The target is a nicotinamidase-related amidase from Butyrivibrio.

Target sequence: MKILLVIDVQEKYLNYYDADLLPRINAKIAAANSTGTHVFYIRNIGIHGDDGSYALAKDLLIVSDYIYEKKFPSAFTNDSFVKELKIQNVTELEIIGVDGNSCIKKTCLDAANAGYKVTLNLQCTATRNEKIFEKTLNELRNAGVIITV

Starting minibinder: MEKFGISKEDLEKEIEKLYEIEEKFEDEFEERGLDDELYDAYLALLNNKDPKEVYKAVKKVVDKAEEIEKEEKKQ

Computed backbone of the complex, before any changes:
Amino acid sequence: MKILLVIDVQEKYLNYYDADLLPRINAKIAAANSTGTHVFYIRNIGIHGDDGSYALAKDLLIVSDYIYEKKFPSAFTNDSFVKELKIQNVTELEIIGVDGNSCIKKTCLDAANAGYKVTLNLQCTATRNEKIFEKTLNELRNAGVIITV
Amino acid sequence: MEKFGISKEDLEKEIEKLYEIEEKFEDEFEERGLDDELYDAYLALLNNKDPKEVYKAVKKVVDKAEEIEKEEKKQ
């Protein structure tokens, strides 16, 4: 089964990225939902845990209750998330969100390493540091991650 | 330099301190590949690798993070 995985689209992070990112992410979520693709959400809560400032973006389209937290860059550090992927027999992930050089990169690499078919959707991905993003994409390609535009 | 033991708990605490430093110097970490080294150390800890090998990985990151802090001593 294939899922859409939405990484760290949180109110406190939106100001780092172009205003049209969230509309593109919402359109992708709506499309996935209309075809019965399950949508999973990850939010970063920081090393010290959730202090209330880590809410998902106010205008983010929420179509499921598959919402998981992480303290570290990769979503695969949350055991409940990994267990749910196995329960649902997930074999393919399409990944969107932020930041392309950090949480996106680490999650994509861990997913590929765990044997998932991984697609990174660049239209719904953003990074604060474009200087190093081509290197990041090369690392992802070398790991077998499929990059779509 | 903070001393840390070889226990999993001590190593985890040191990694958490390194992530706090990364938050302040995110670009410097990324440009040097230090974020990758830090995450690799954390994965080694989670996968119950030999504590001495994890300690070596953590120590390497500590040394580099201290260099970044000294270079950026004001902001």
């Amino acid at each position: 089964m294939k899922i859409l995985l939405v990484i760290d689209v949180q109110e406190k992070y939106l100001n780092y990225y172009d205003a049209d990112l969230l509309p593109r992410i919402n359109a992708k979520i709506a499309a996935a939902n209309s075809t019965g693709t399950h949508v999973f959400y990850i939010r970063n809560i920081g090393i010290h845990g959730d202090d209330g400032s880590y809410a998902l973006a106010k205008d983010l389209l929420i179509v499921s209750d598959y919402i998981y937290e992480k303290k570290f860059p990769s979503a695969f550090t949350n055991d409940s998330f990994v267990k749910e992927l196995k329960i649902q027999n997930v074999t393919e992930l399409e990944i969107i969100g932020v930041d392309g050089n950090s949480c996106i990169k680490k999650t994509c690499l861990d997913a590929a390493n765990a044997g998932y078919k991984v697609t990174l959707n660049l239209q719904c991905t953003a990074t604060r540091n474009e200087k190093i993003f081509e290197k990041t994409l090369n690392e992802l390609r070398n790991a077998g991650v499929i990059i779509t535009v | 330099m903070e001393k840390f033991g070889i226990s999993k708990e001590d190593l985890e605490k040191e990694i958490e301190k390194l992530y706090e430093i990364e938050e302040k110097f995110e670009d410097e970490f990324e440009e040097r590949g230090l974020d990758d080294e830090l995450y690799d150390a954390y994965l080694a800890l989670l996968n119950n690798k030999d504590p001495k090998e994890v300690y070596k990985a953590v120590k390497k990151v500590v040394d580099k993070a201290e260099e970044i802090e000294k270079e950026e001593k004001k902001q």

All structures and binding effects here were computed, and only experiments could confirm them.

We began with E22W, E23D, E26R and L46I. Of these binder residues, only Glu26 had a steady partner, forming a salt bridge with target Arg128. The set was predicted to strengthen binding and became the working design. Trp22 grazed target Ser102, while Arg26 lay against Arg128 despite their like charges. Added contact surface may have helped, but no substitution could be credited individually.

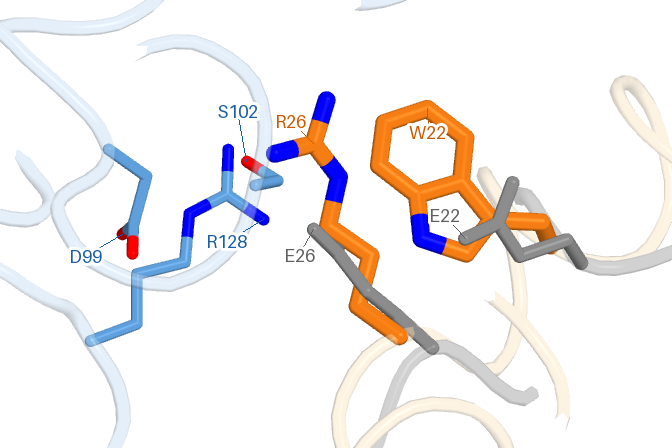
E26R and E22W near target Asp99, Ser102 and Arg128, with old side chains gray, new ones orange and target residues blue. Throughout, dashed lines are the polar contacts of just the one model drawn; some don't hold up in repeat predictions, and the text doesn't count them.

Next came D27Q and E30I in helix 2, where Asp27 brushed target Asn129 and Glu30 brushed target Asn101, Ser102 and Ile132. The predicted effect was strongly negative, and we kept the working design. No reliable pose emerged, and such faint original contacts offered little explanation.

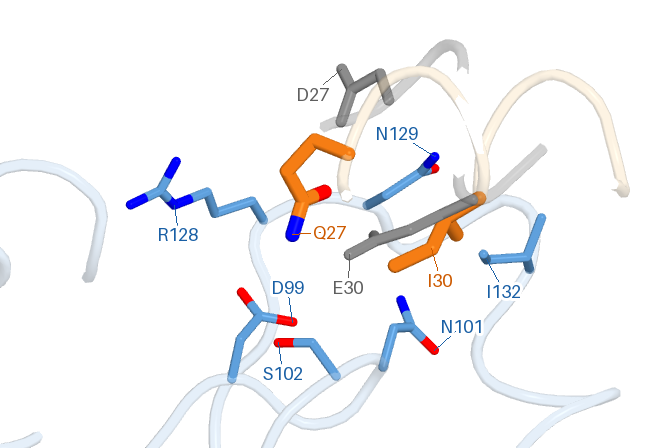
D27Q and E30I overlaid on the earlier pose, near target Asn101, Asn129 and Ile132.

E30I was then paired with L43K, at a helix 3 position with no steady target contact. This design was superior by the score, and both substitutions were carried forward. Ile30 settled against target Asn101 and Ile132, and Lys43 formed a salt bridge with target Asp110, suggesting gains in nonpolar contact and charge pairing. Elsewhere, binder Arg26 and Asp35 gained hydrogen bonds to target Tyr13 and Ser102, respectively, and binder Asp27 paired with target Arg128.

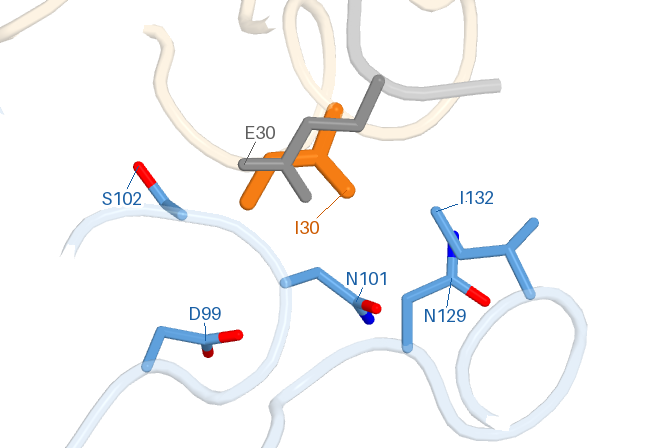
E30I near target Asn101, Ser102 and Ile132.

The following design combined E16M, E20D, E31H and Y39M. Binder Glu16 touched target Ile47, Glu20 hydrogen-bonded to target His48, and Glu31 to target Asn129. Binder Tyr39 rested on target Pro73, Ser74, Thr77, Lys106 and Asp110, hydrogen-bonding to the last. Predicted affinity was much lower, with no credible placement, and the set was dropped. Losing Tyr39's broad ring and hydroxyl was one plausible cause.

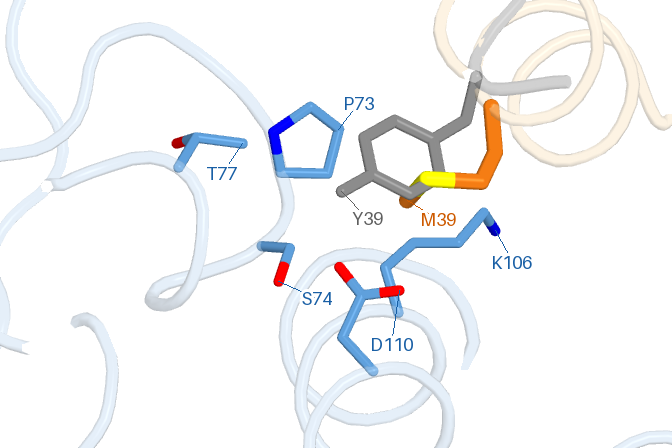
Y39M overlaid on the earlier pose, near target Pro73, Thr77 and Asp110.

D27Q returned with D40A, V58L and E69M. Only Asp27 engaged the target, through its salt bridge to Arg128. The combination was expected to enhance affinity and became the working design. Gln27 still leaned on Arg128, while binder Glu31 lost its hydrogen bond to target Asn129. The contacts did not explain the gain, though alanine and methionine may have favored helix formation. Both substitutions from the second design had now been accepted, so context evidently mattered.

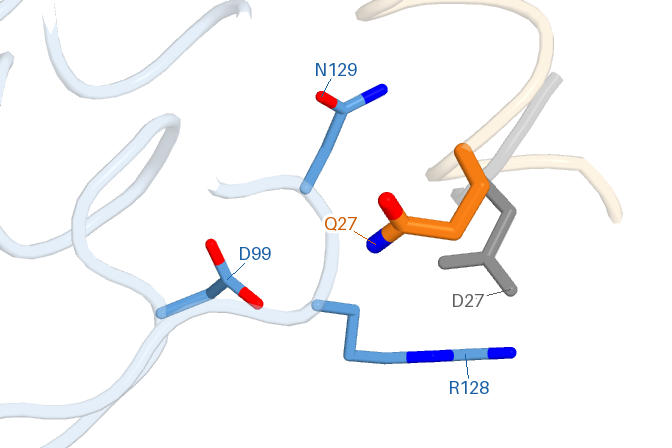
D27Q near target Asp99, Arg128 and Asn129.

We then tried E31I and D35E. Binder Glu31 grazed target Asn129 and Ile132, while Asp35 hydrogen-bonded to target Ser102 and paired with target Lys106. The pair was predicted to weaken binding sharply and was set aside. Both new residues kept those contacts, but binder Arg26 no longer rested on target Tyr13. The longer glutamate may have nudged the fit, although the visible change seemed small for such a loss.

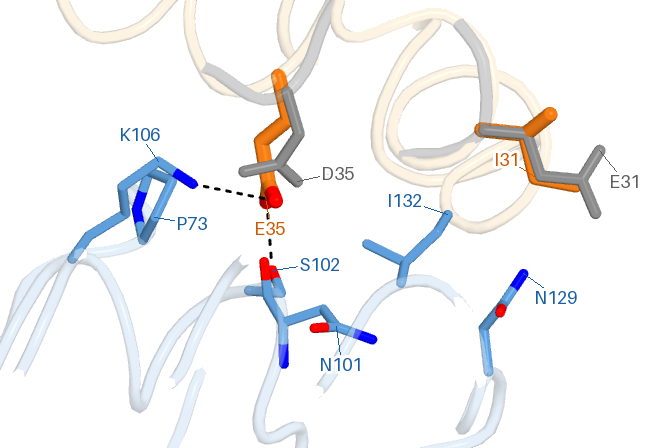
D35E and E31I near target Ser102, Lys106, Asn129 and Ile132.

E2G, E12M, K52N and V61I replaced residues with no lasting target contact. The predicted effect was positive, and all four were kept. Met12 just reached target Phe72, a reasonable partner for methionine, but so light a touch left the gain largely unexplained.

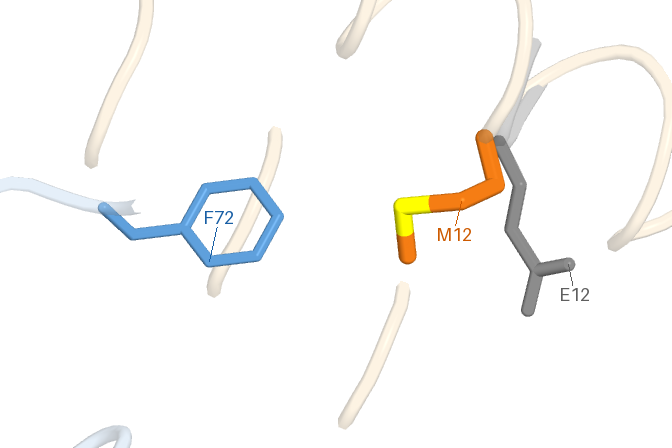
E12M beside target Phe72.

K24E in helix 1 and Q75K at the binder's end also altered residues without steady partners. Predicted affinity was essentially unchanged, and the working design stayed. Neither new side chain engaged the target, which probably explained the indifference to charge.

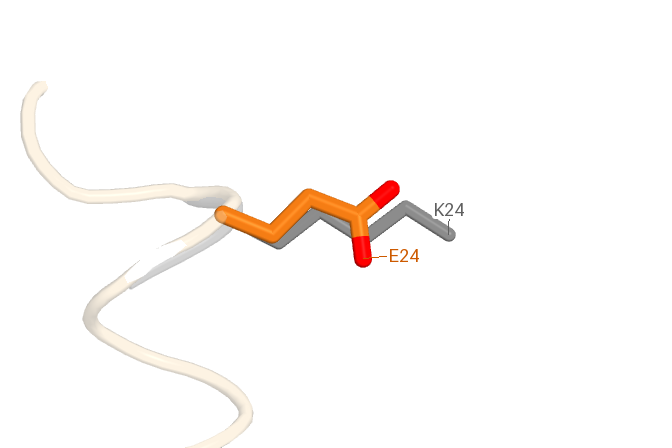
K24E, with no target residue close enough to draw.

Next were E16L, R26W, I30F and K43N, whose original residues contacted target Ile47, Tyr13, Asn101 and Ile132, and Asp110, respectively. The design was far inferior by the score and was discarded. Leu16 added target Phe72, but Trp26 moved to target Asp99 and Arg128, Phe30 moved to target Ser102, and Asn43 scarcely reached Asp110. Binder Trp22 lost its contacts with target Pro73 and Cys103, and binder Asp23 its hydrogen bond to target Tyr54. The bulky rings and missing salt bridge may have unsettled the fit.

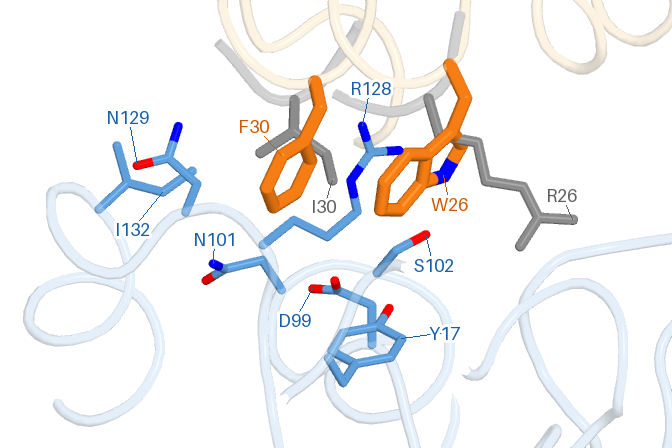
I30F and R26W near target Asp99, Ser102, Arg128 and Ile132.

Another design carried E20L, D35S, Y39L and Y42K. Binder Glu20, Asp35 and Tyr39 hydrogen-bonded to target His48, Ser102 and Asp110, respectively, and Tyr42 lay against target Phe72 and Thr77. The set was expected to reduce affinity greatly, and we did not keep it. No dependable pose remained, perhaps because two acidic groups and two aromatic rings disappeared together.

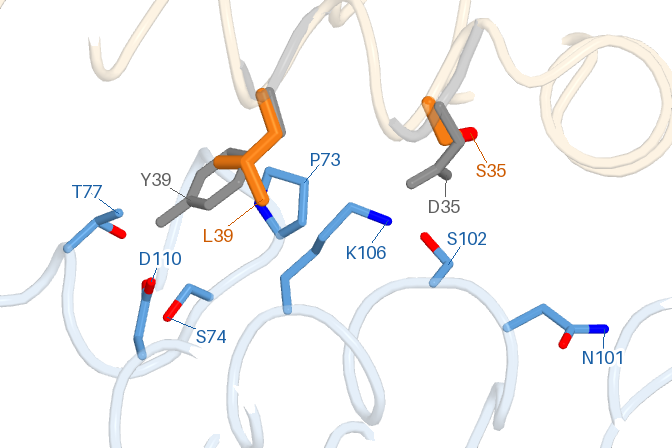
Y39L and D35S overlaid on the earlier pose, near target Ser102, Lys106 and Asp110.

E20D, I30S, E31K and Y39F touched the binder's links to target His48, Asn101 and Ile132, Asn129, and Asp110, respectively. Predicted affinity was far lower, so the working design stood. The binder could not be placed with confidence. Aspartate shortened the reach toward His48, serine gave up nonpolar surface and phenylalanine lacked the hydroxyl, and any of these could have contributed.

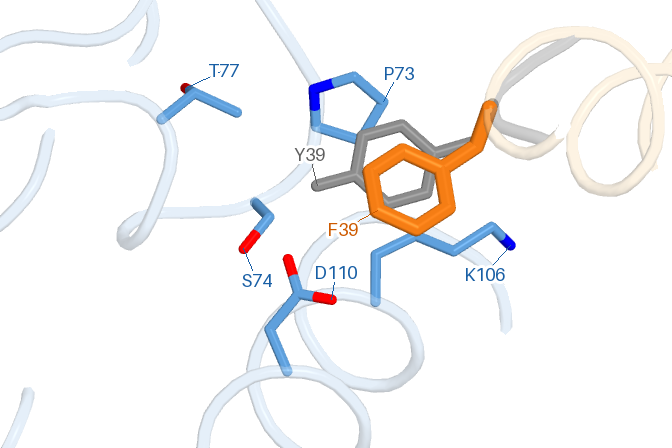
Y39F overlaid on the earlier pose, near target Ser74, Lys106 and Asp110.

Y39F next accompanied D23G, R26G and D36N. Binder Tyr39, Asp23 and Arg26 hydrogen-bonded to target Asp110, Tyr54 and Tyr13, respectively. Binder Asp36 paired with target Lys105 and Lys106, although it sat near the like-charged Glu139. The predicted effect was heavily negative, and the design was dropped. In a different pose, neither glycine held the target, Asn36 only skimmed Lys106, and Phe39 lay on target Phe72 and Thr77. The lost polar contacts had probably helped orient the binder, and glycine may also have loosened its helices.

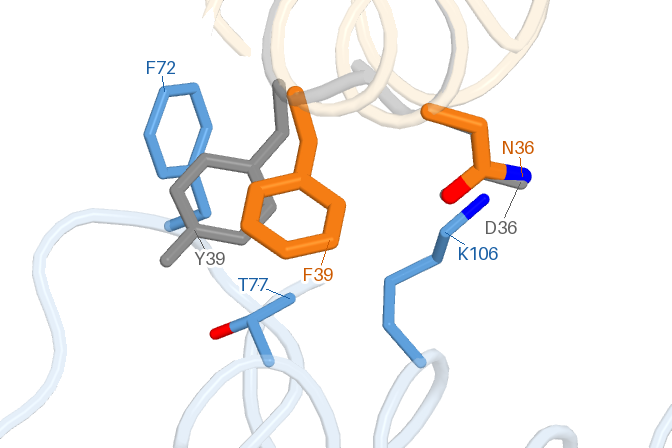
Y39F and D36N near target Phe72, Thr77 and Lys106, with the old binder overlaid on the new pose.

We also tested I15K, R26P, I30V and D35S. Binder Ile15 brushed target Phe72, while Arg26, Ile30 and Asp35 held their places at target Tyr13, Ile132 and Ser102. These were predicted to weaken binding severely and were not retained. No trustworthy pose was found. Proline may have distorted helix 2, and serine could not keep Asp35's salt bridge to target Lys106.

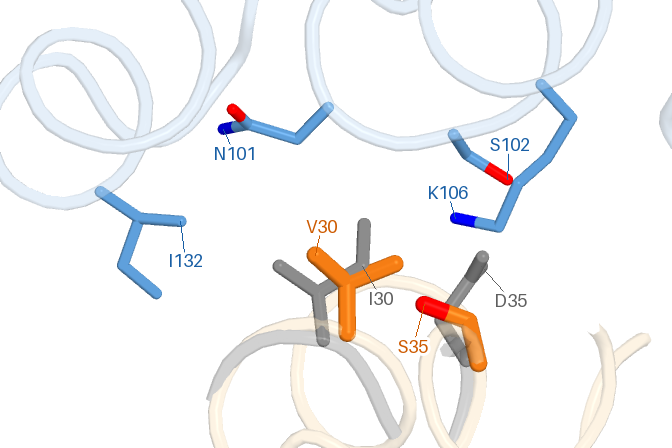
I30V and D35S overlaid on the earlier pose, near target Ser102, Lys106 and Ile132.

D23Y and Y39L replaced the residues hydrogen-bonding to target Tyr54 and Asp110. By the score the pair was greatly inferior, leaving the working design in place. Tyr23 found no steady partner, and Leu39 contacted only target Phe72 and Thr77. The pose shifted, adding some contacts but separating binder Tyr19 from target Pro73 and breaking binder Glu20's hydrogen bond to target His48. The replaced residues had probably helped hold the binder in register.

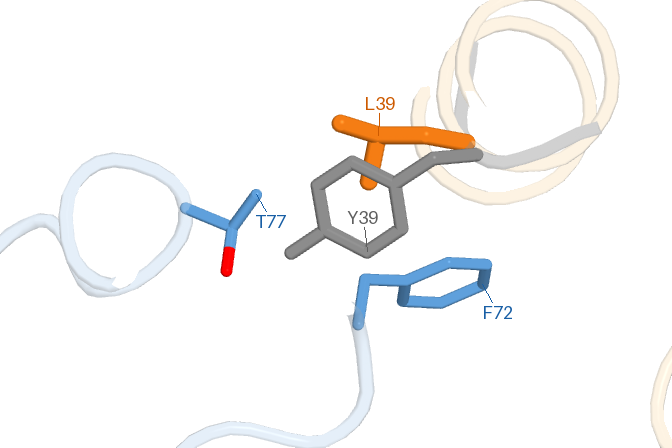
Y39L near target Phe72 and Thr77, with the old binder overlaid on the new pose.

Then came E16K, Y19R, D36E and K43A. Binder Glu16 touched target Ile47 and Tyr19 lay on target Phe72 and Pro73, while Asp36 paired with target Lys105 and Lys106, and Lys43 with target Asp110. The set was expected to reduce affinity substantially and was abandoned. It yielded no convincing pose. Arginine may have suited the nonpolar patch poorly, and alanine could form no salt bridge.

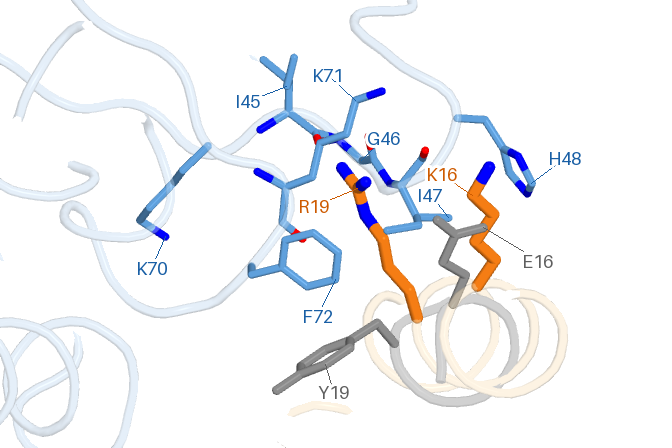
Y19R and E16K overlaid on the earlier pose, near target Ile47, Lys71 and Phe72.

I30P, Y39F, Y42W and K43T altered the binder's contact with target Asn101 and Ile132, and the helix 3 residues facing target Phe72, Thr77 and Asp110. Predicted affinity was much lower, and the design was not adopted. Its placement was uncertain. Losing both polar links to Asp110 was a plausible cause, as was putting proline in a helix.

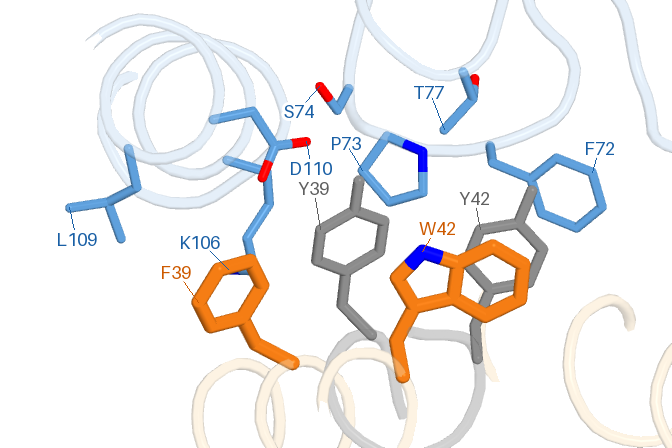
Y39F and Y42W overlaid on the earlier pose, near target Phe72, Thr77 and Asp110.

The best design overall was therefore the seventh, far superior to the start by the score and with a confidently predicted interface. It carried E2G, E12M, E22W, E23D, E26R, D27Q, E30I, D40A, L43K, L46I, K52N, V58L, V61I and E69M.

Final sequence: MGKFGISKEDLMKEIEKLYEIWDKFRQEFIERGLDDELYAAYKALINNKDPNEVYKALKKIVDKAEEIMKEEKKQ

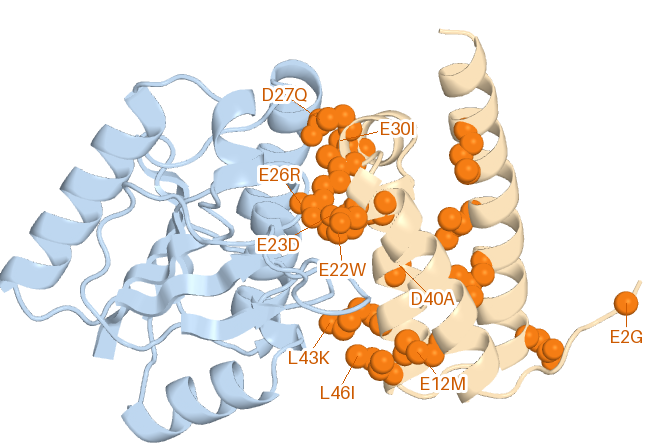
The final complex, with the target pale blue, the binder pale orange and side chains that differ from the start as orange spheres.

For this target, the predictions favored aromatic side chains at binder positions 19, 22, 39 and 42, around target Phe72, Pro73, Thr77 and Cys103. Target Asp110 was best met by binder Tyr39's hydroxyl and Lys43's positive charge, and target Lys105 and Lys106 by the short acids at binder positions 35 and 36. Binder Glu20, Asp23 and Arg26 supplied hydrogen bonds to target His48, Tyr54 and Tyr13. Binder Glu16, Gln27 and Ile30 covered target Ile47, Arg128 and Ile132.

The predictions disfavored removing these polar partners, putting proline or glycine into the contacting helices, and exchanging Ile30 for a larger or smaller residue. Every design that replaced Tyr39 was far inferior by the score, even with phenylalanine. Because substitutions always came in groups, these preferences remain inferences about predicted binding.